Q: The target is 6-carboxy-5,6,7,8-tetrahydropterin synthase from Macrococcus: MNPLEHIQQPQQTSYYQKDILLNLSFTFTTTNRIFFPKGKHKDLFNHNYKFDLSIKSPVDTYGLAIDFYQIERDYNEKIAPQLNAPILNESLPEMNTTVENIAYFIWEQFENILDQTSTVQTLTLYETAHHSVSLNKDMMQ

The starting nanobody is: QLQLVESGGGLVQAGGSMRLSCAASRNILSYILGWHRQAPGKQRELVAKIGLFTTDYADSVKGRFTISRDNTKNTVYLQMNSLKVEDTAVYYCAAYSLSTKEVYWGQGTQVTVSS

Co-folded model of the target and the binder:
């Protein structure tokens, strides 16, 4: 029994058509070697990363911004395999896989896959609960 | 304001190679660079994109075309190998702002592949 079967399509056809921020959160787990000066390194084994992402999107005549589930599908298909890999150093392009460079990489990946109507506004990547880096639109100028 | 100027197009026989160049009027580090093409009677389509970290190619050109960038010369290249008649199109250089999503276009350069 569907309690919503009596609900009719609303007759109102005028809505705001302004921009809105969509906020999404993602996690990935990987093993990562990070390099420091003088030949030193730090190894993170099966390490959990989290990032928060804000995307600006227009709202259409149906009252809809870009679909959260479409963004999540695109992430899972095009970005996640590179991040959620057994060894991050092998799956990403050649770089020192610092939390800073991973944040720049994620920003570029989302800007590359989002359509022309949507832009990344902020990204915060947590290496631990206490250590994170953030990027915003002005920093990426 | 950013200006893009393509060069290197022309006539080439099928199976041949050609390299396109795109010179930017200023620093390209803030941009994802790309090549698009438009065949007669068709919509403009993405051929390749290059950021600082990764590249993406249309399925139709994978393995045959290589995009690259020289950040010190503010130039992006498209190396086209094993050319086919269906690669015939006007090729446009594009720059996508990382912060604003604005797209800047070059004037285009004709590539004609003869059998």
């Amino acid at each position: 029994m569907n309690p919503l079967e009596h609900i009719q399509q609303p007759q109102q056809t005028s809505y705001y058509q302004k921009d809105i921020l969509l906020n999404l959160s993602f996690t990935f787990t990987t093993t990562n070697r990070i390099f420091f000066p003088k030949g030193k390194h730090k190894d993170l084994f099966n390490h959990n990363y989290k990032f928060d992402l804000s995307i600006k999107s227009p709202v259409d005549t149906y009252g809809l911004a870009i679909d959260f589930y479409q963004i999540e599908r695109d992430y899972n298909e095009k970005i996640a395999p590179q991040l959620n890999a057994p060894i991050l150093n092998e799956s990403l392009p050649e770089m020192n896989t610092t939390v800073e460079n991973i944040a720049y990489f994620i920003w570029e990946q989302f800007e590359n896959i989002l359509d022309q109507t949507s832009t990344v506004q902020t990204l915060t990547l947590y290496e631990t609960a206490h250590h994170s880096v953030s990027l915003n639109k002005d920093m990426m100028q | 304001q950013l200006q893009l100027v393509e060069s290197g197009g022309g006539l080439v026989q099928a199976g041949g190679s050609m390299r396109l160049s795109c010179a930017a009027s200023r620093n390209i580090l803030s941009y994802i660079l790309g090549w698009h093409r438009q065949a007669p009677g068709k919509q403009r389509e993405l051929v390749a994109k290059i950021g600082l970290f990764t590249t993406d190619y249309a399925d139709s050109v994978k393995g045959r075309f290589t995009i690259s960038r020289d950040n010190t010369k503010n130039t992006v290249y498209l190396q086209m190998n094993s050319l086919k008649v269906e690669d015939t199109a006007v090729y446009y250089c594009a720059a996508y702002s990382l912060s604003t999503k604005e797209v800047y276009w070059g004037q285009g350069t004709q590539v004609t592949v003869s059998s």

A: All structures and binding effects here are computed predictions, so experiments might show something different.

Q: Numbering each chain sequentially, what do the nanobody replacements p.Phe53Leu in CDR2 and p.Ser99Gly and p.Lys101Val in CDR3 do?

A: The starting design has no reliable placement on the target, so the old contacts are unknown. The variant ranks worse. Its placement is also uncertain, leaving no structural explanation. The start remains the template, the best design so far, on which each step builds.

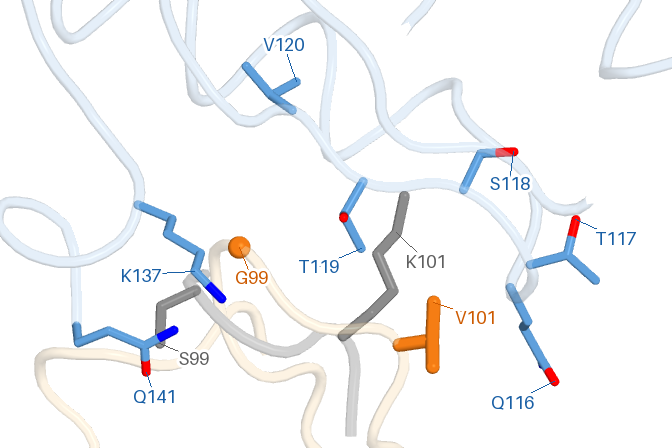
Replacements p.Lys101Val and p.Ser99Gly near target Gln116, Thr119 and Lys137, with old side chains gray, new ones orange and target residues blue. Each close-up shows one of several predicted models, with close polar atoms joined by dashes; the description keeps to bonds found in a majority of the models.

Q: What about p.Leu98Ala and p.Val103Thr in CDR3?

A: Neither original residue has known partners. Computed binding goes down. Both replacements remove hydrophobic surface, but without a dependable complex the cause stays open.

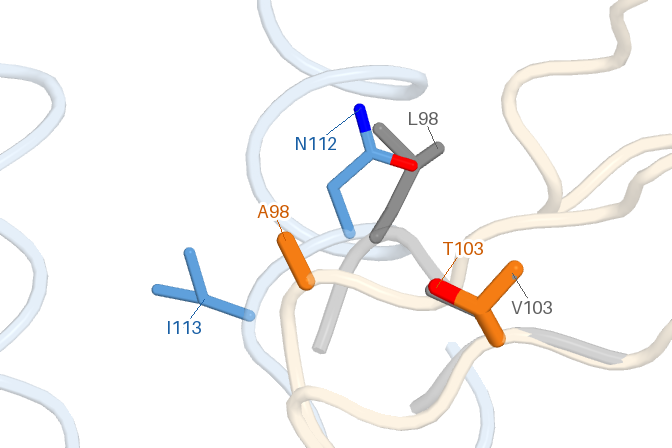
Replacements p.Leu98Ala and p.Val103Thr near target Asn112 and Ile113, with the old binder overlaid on the new pose.

Q: And p.Phe53His in CDR2 with p.Thr100Ser in CDR3?

A: Again the old contacts are unknown. This pair is predicted to diminish binding, and the modelled complex is too uncertain to say why.

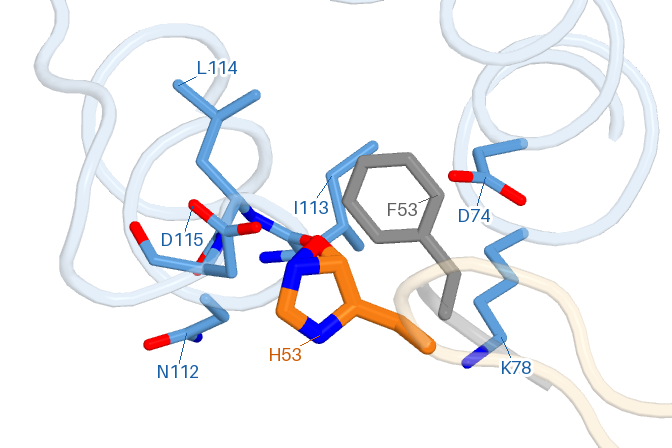
Replacement p.Phe53His near target Asp74, Lys78 and Asn112, with the old binder overlaid on the new pose.

Q: What happens with p.Ser30Phe in CDR1 and p.Tyr96Arg in CDR3?

A: No partners can be assigned to either old residue. Computed binding goes up sharply, and this becomes the template. The nanobody now has a defined position: its Phe30 rests against target Met140 and Gln141, while its Arg96 grazes target Gln116. A ring against methionine plausibly provides a hydrophobic anchor, though neither replacement is tested alone.

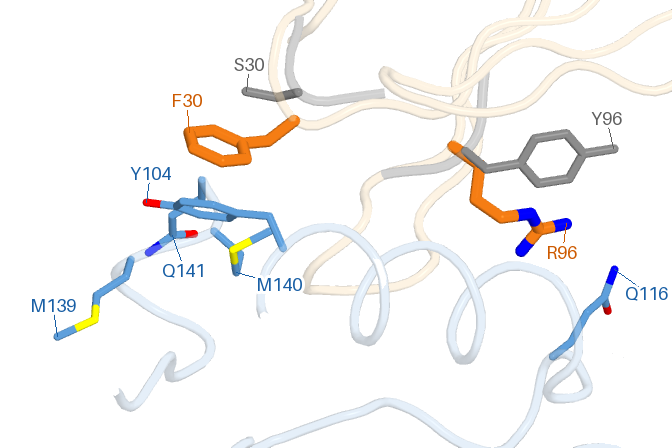
Replacements p.Ser30Phe and p.Tyr96Arg with target Gln116, Met140 and Gln141.

Q: How about p.Phe30Val, p.Lys49Gly and p.Lys101Asn, one in each CDR?

A: Nanobody Phe30 covers target Met140 and Gln141, and Lys49 brushes target Asn112. Nanobody Lys101 forms a salt bridge with target Glu111, hydrogen-bonds to the target backbone at Glu111 and Leu114, and leans on target Thr119. The variant ranks far worse. It cannot be placed reliably, perhaps because both the ring and the charge pair are gone.

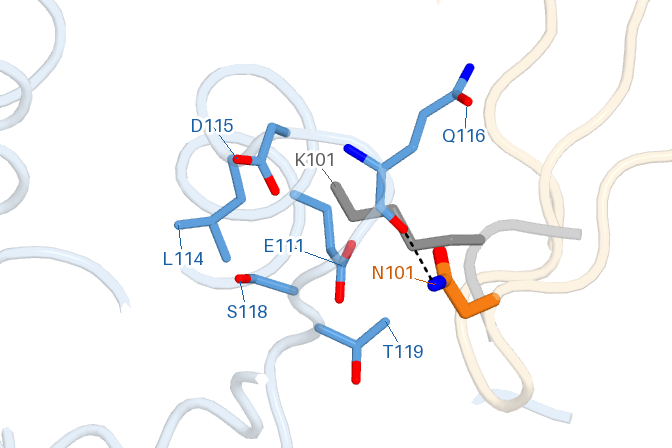
Replacement p.Lys101Asn with target Glu111, Leu114 and Thr119.

Q: What do p.Thr54Phe and p.Asp56Glu in CDR2 do alongside p.Arg96Gln?

A: In the template, Thr54 hydrogen-bonds to target Glu108 through side chain and backbone, Asp56 has no lasting partner, and Arg96 just reaches target Gln116. The set is predicted to boost binding and is carried forward. Now Phe54 lies against target Glu108 and Asn112, Glu56 hydrogen-bonds to target Asn112, and Gln96 bonds to the target's Glu111 backbone. Nanobody Lys49 also gains a bond to Asn112. Glutamate's longer reach and the ring's broader surface may both contribute.

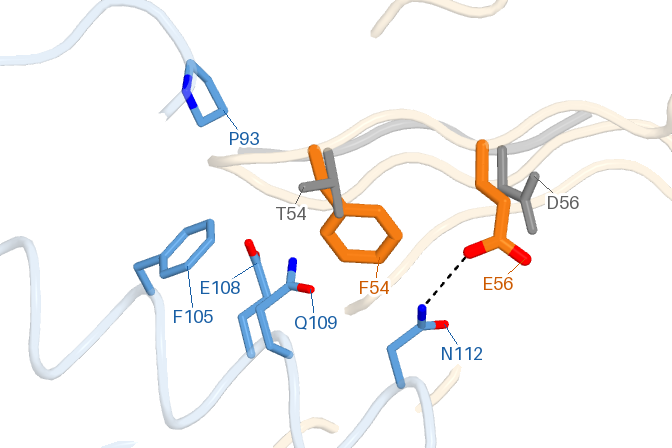
Replacements p.Thr54Phe and p.Asp56Glu with target Glu108 and Asn112.

Q: What follows from p.Phe30Leu and p.Phe53Ile?

A: Nanobody Phe30 sits on target Met140 and Gln141. Nanobody Phe53 nestles among target Met95, Tyr104, Phe105 and Glu108, its backbone bonding to that glutamate. Computed binding goes down steeply. No trustworthy arrangement emerges, suggesting that branched aliphatic chains cannot stand in for a flat ring at one or both sites.

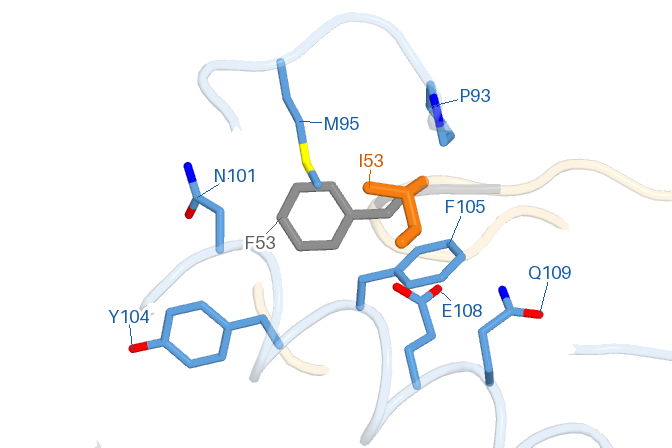
Replacement p.Phe53Ile with target Met95, Tyr104 and Phe105.

Q: And p.Phe54Thr, p.Glu56Tyr and p.Gln96Arg?

A: The template's Phe54 contacts target Glu108 and Asn112, its Glu56 bonds to that asparagine, and its Gln96 bonds to the target's Glu111 backbone. This step ranks worse. The new Thr54 only skims the surface, Tyr56 finds no steady partner, and nanobody Ile32 and Lys49 lose their contacts with target Asn112. Arginine keeps the backbone bond and adds one to Asn112, so the cost more likely lies in CDR2.

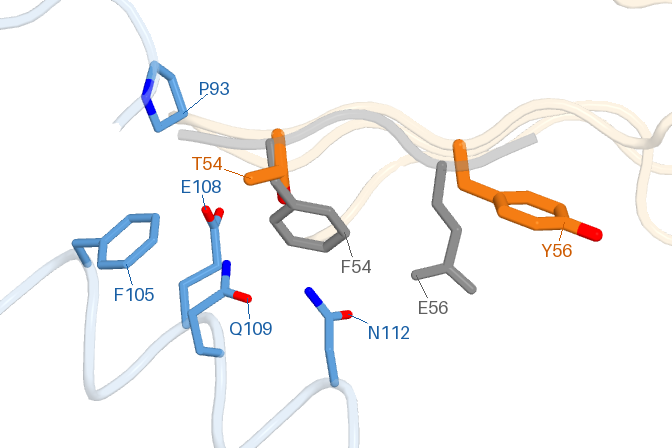
Replacements p.Phe54Thr and p.Glu56Tyr with target Phe105, Glu108 and Asn112.

Q: What about p.Phe53Tyr, p.Phe54Ile and p.Lys101His?

A: Nanobody Phe53 occupies the patch around target Tyr104, Phe54 meets target Glu108 and Asn112, and Lys101 pairs with target Glu111. The combination is predicted to be helpful and becomes the template. Its Tyr53 keeps the same partners, as does Ile54, which adds a backbone bond to target Glu108. Its His101 hydrogen-bonds to target Glu111 and the backbone of target Leu114 and Asp115, fitting along that loop through Thr119. Nanobody Ser99 gains a bond to the target's Lys137 backbone. Histidine's fit may offset the lost salt bridge, but the credit cannot be divided.

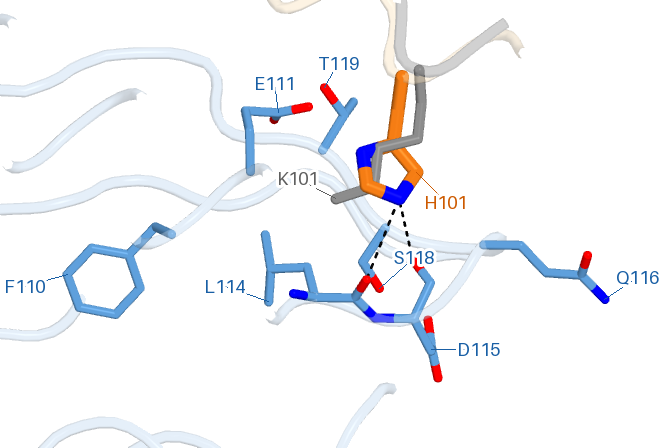
Replacement p.Lys101His with target Glu111, Leu114, Asp115 and Thr119.

Q: How do p.Lys49Pro, p.Leu98Pro and p.Thr100Asn fare?

A: Nanobody Lys49 bonds to target Asn112, and Thr100 grazes target Thr119. Nanobody Leu98 presses against target Trp107, Glu108, Glu111 and Met140, its backbone bonding to the tryptophan. The step is predicted to be very harmful. The placement becomes uncertain, possibly because proline restricts backbone shape and cannot donate a hydrogen bond.

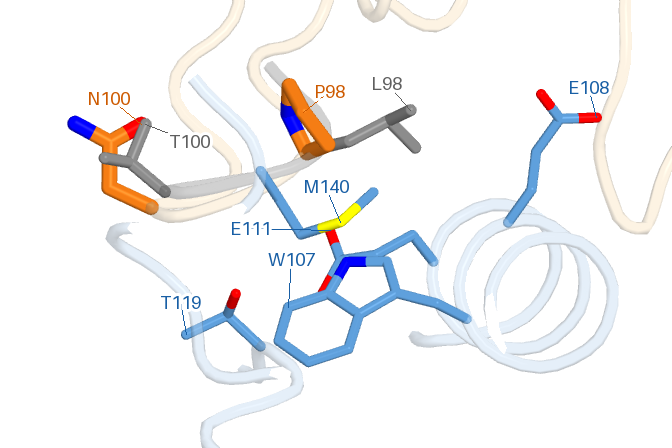
Replacements p.Leu98Pro and p.Thr100Asn, overlaid on the earlier pose, with target Trp107, Thr119 and Met140.

Q: What of p.Lys49Leu, p.Tyr53Asn and p.Glu56Leu, all in CDR2?

A: The template's Lys49 and Glu56 both bond to target Asn112, while its Tyr53 lies against target Met95, Tyr104 and Phe105. Computed binding goes far down, with no clear docking position. Leucine side chains cannot make those bonds, and asparagine probably covers too little of the hydrophobic patch.

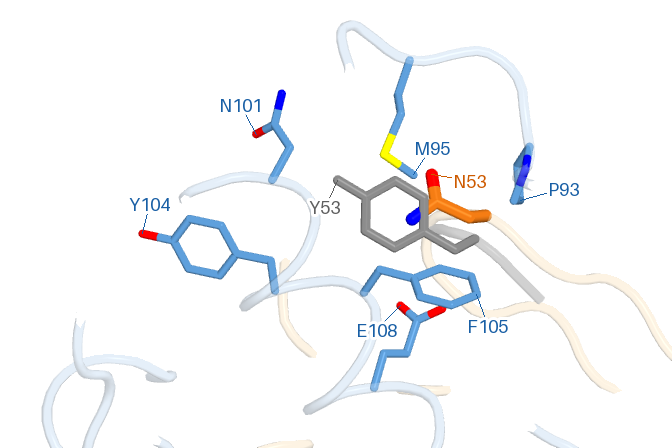
Replacement p.Tyr53Asn, overlaid on the earlier pose, with target Met95, Tyr104 and Phe105.

Q: And p.Tyr53Ile, p.Ile54Lys and p.His101Asn?

A: Nanobody Tyr53 and Ile54 hold the target helix around Glu108, and His101 engages target Glu111 and the following loop. These replacements are predicted to diminish binding greatly. New contacts cannot be assigned, but losing two rings and putting a charge at a packing position could each matter.

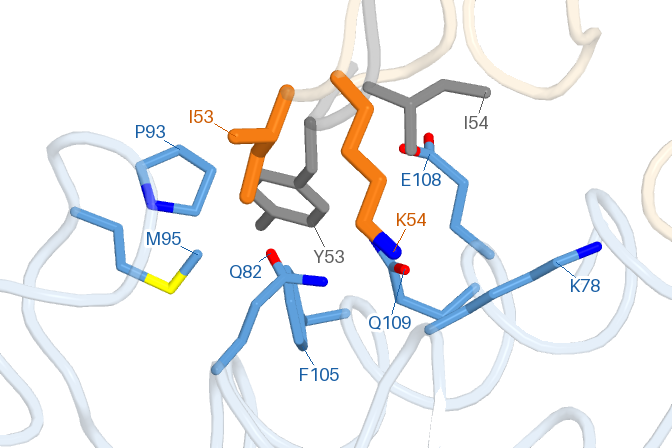
Replacements p.Tyr53Ile and p.Ile54Lys, overlaid on the earlier pose, with target Met95, Phe105 and Glu108.

Q: What does p.Tyr53Val do with p.Ser99Trp?

A: Nanobody Tyr53 meets the target's aromatic patch, while Ser99 touches target Met140 and bonds to the target's Lys137 backbone. The pair ranks much worse. No reliable complex results; valine may be too small for its site, or tryptophan too large for serine's.

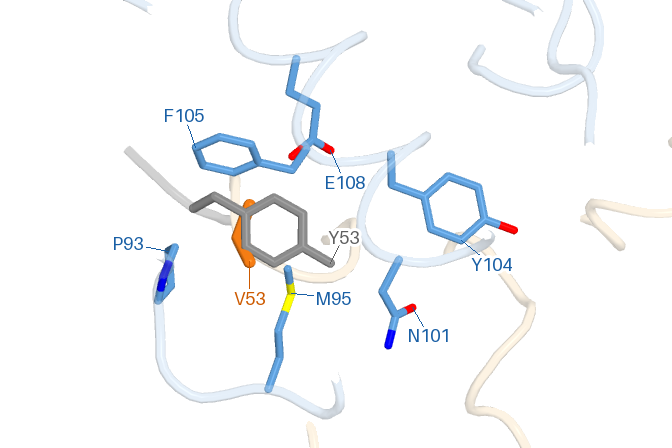
Replacement p.Tyr53Val with target Met95, Tyr104 and Phe105.

Q: How about p.Phe30Asn, p.Tyr53Phe and p.His101Lys?

A: The old residues contact, respectively, target Met140 and Gln141, the Tyr104 patch, and Glu111 with its neighboring loop. Computed binding goes down markedly. Nanobody Asn30 bonds to the target's Gln141 backbone but leaves Met140. Nanobody Phe53 keeps its patch and Lys101 restores the salt bridge, while Gln96, Leu98 and Ser99 lose contacts. Since earlier templates carry Phe53 and Lys101, the missing ring at position 30 is the likeliest cause.

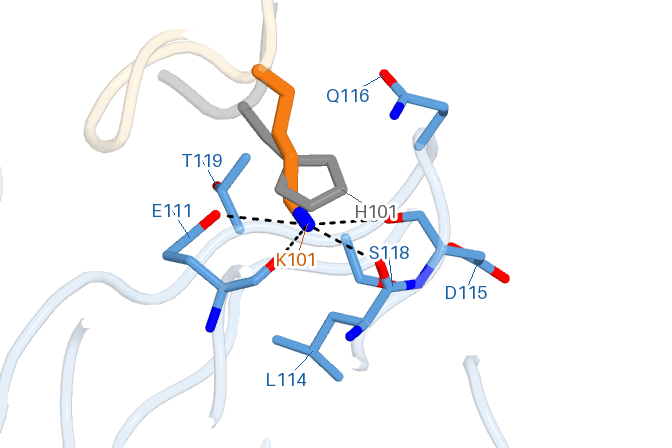
Replacement p.His101Lys with target Glu111, Leu114 and Asp115.

Q: What comes of p.Tyr53Gln and p.Ser99Phe?

A: The template's Tyr53 rests by target Tyr104 and Phe105, and its Ser99 by target Lys137 and Met140. This is predicted to be strongly harmful, and the binding position is unresolved. Flexible, polar glutamine may substitute poorly for a ring, and phenylalanine may crowd serine's site.

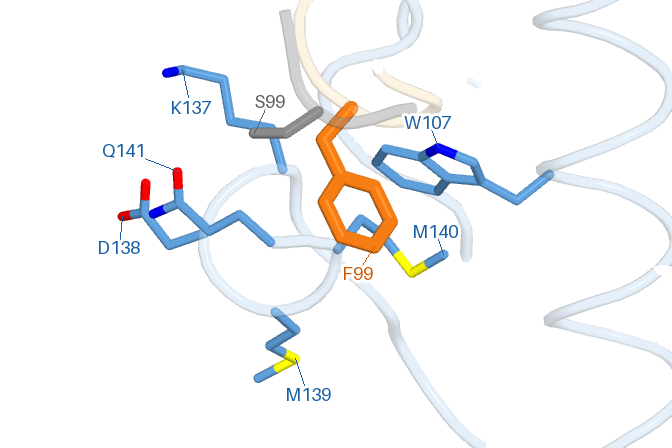
Replacement p.Ser99Phe, overlaid on the earlier pose, with target Trp107, Lys137 and Met140.

Q: And p.Ile32Val in CDR1, with p.Tyr53Phe and p.Leu98Ile?

A: Nanobody Ile32 touches target Glu108 and Asn112, Tyr53 covers the aromatic patch, and Leu98 spans target Trp107, Glu108, Glu111 and Met140. The variant ranks far worse. Its Val32 loses steady contact, Ile98 retains only target Trp107, and Gln96 and Ser99 lose their bonds to the target backbone. Its Phe53 stays in place, so the shorter chain at 32 or the shifted branch at 98 probably matters more.

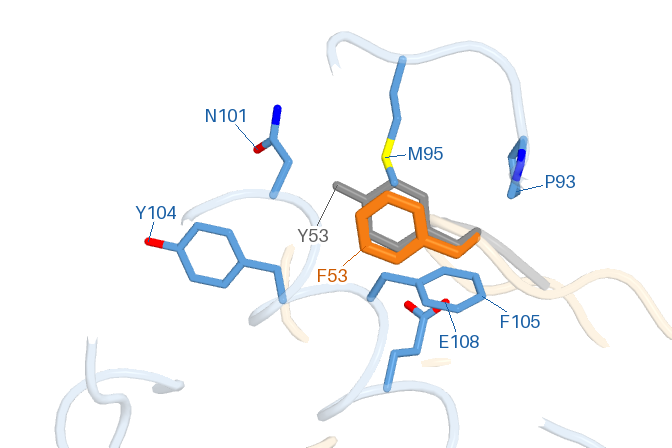
Replacement p.Tyr53Phe with target Pro93, Met95, Tyr104 and Phe105.

Q: What about p.Gly51Tyr in CDR2, with p.Leu98Lys and p.His101Val?

A: Nanobody Gly51 lightly contacts target Glu108, Leu98 lies against target Trp107 and Met140, and His101 bonds to target Glu111 and the adjacent loop. The set is predicted to diminish binding severely. Without a credible placement, crowding at 51, charge at 98 and lost hydrogen bonds at 101 all remain possible reasons.

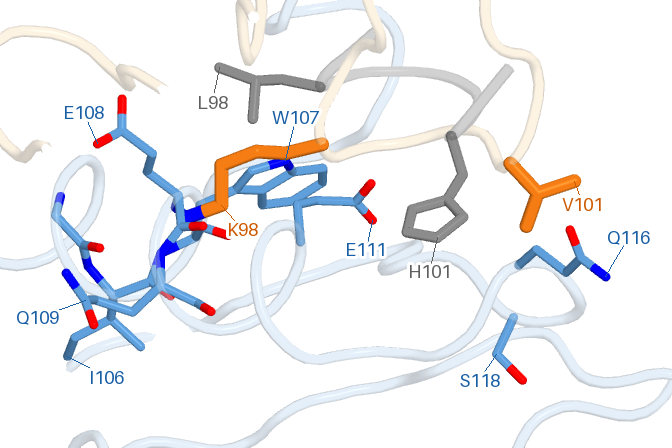
Replacements p.His101Val and p.Leu98Lys, overlaid on the earlier pose, with target Trp107, Glu111 and Gln116.

Q: Which design ranks best overall?

A: The template carrying p.Ser30Phe, p.Phe53Tyr, p.Thr54Ile, p.Asp56Glu, p.Tyr96Gln and p.Lys101His, which ranks far better than the start: QLQLVESGGGLVQAGGSMRLSCAASRNILFYILGWHRQAPGKQRELVAKIGLYITEYADSVKGRFTISRDNTKNTVYLQMNSLKVEDTAVYYCAAQSLSTHEVYWGQGTQVTVSS

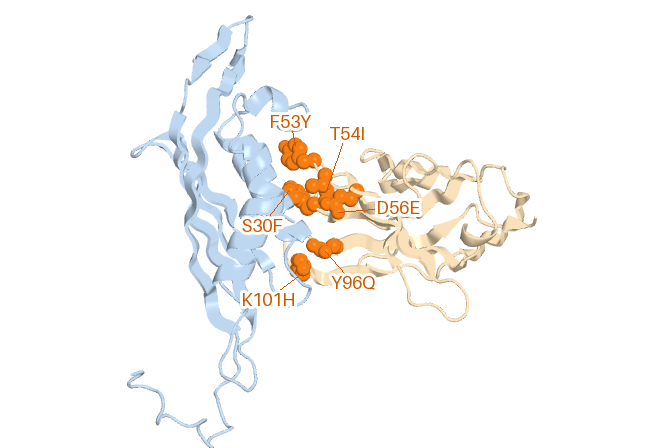
The final complex, with the target pale blue, the nanobody pale orange and side chains differing from the start as orange spheres.

Q: What does this target want from a binder?

A: The predictions favor aromatic rings at two nanobody positions: phenylalanine at 30 against target Met140, and tyrosine or phenylalanine at 53 against target Met95, Tyr104 and Phe105. Along the target helix from Trp107 to Asn112, they favor hydrophobic packing by nanobody Ile32, Ile54 and Leu98, with hydrogen bonds from nanobody Lys49, Glu56 and Gln96. Position 99 appears to suit a small polar residue, and 101 a hydrogen-bond donor such as histidine that reaches target Glu111 and the following loop.

They disfavor combinations that remove either ring, put bulk at 99, introduce proline at 49 and 98, or even subtly reshape Ile32 and Leu98. Because every step changes several residues, each single-position preference remains an inference.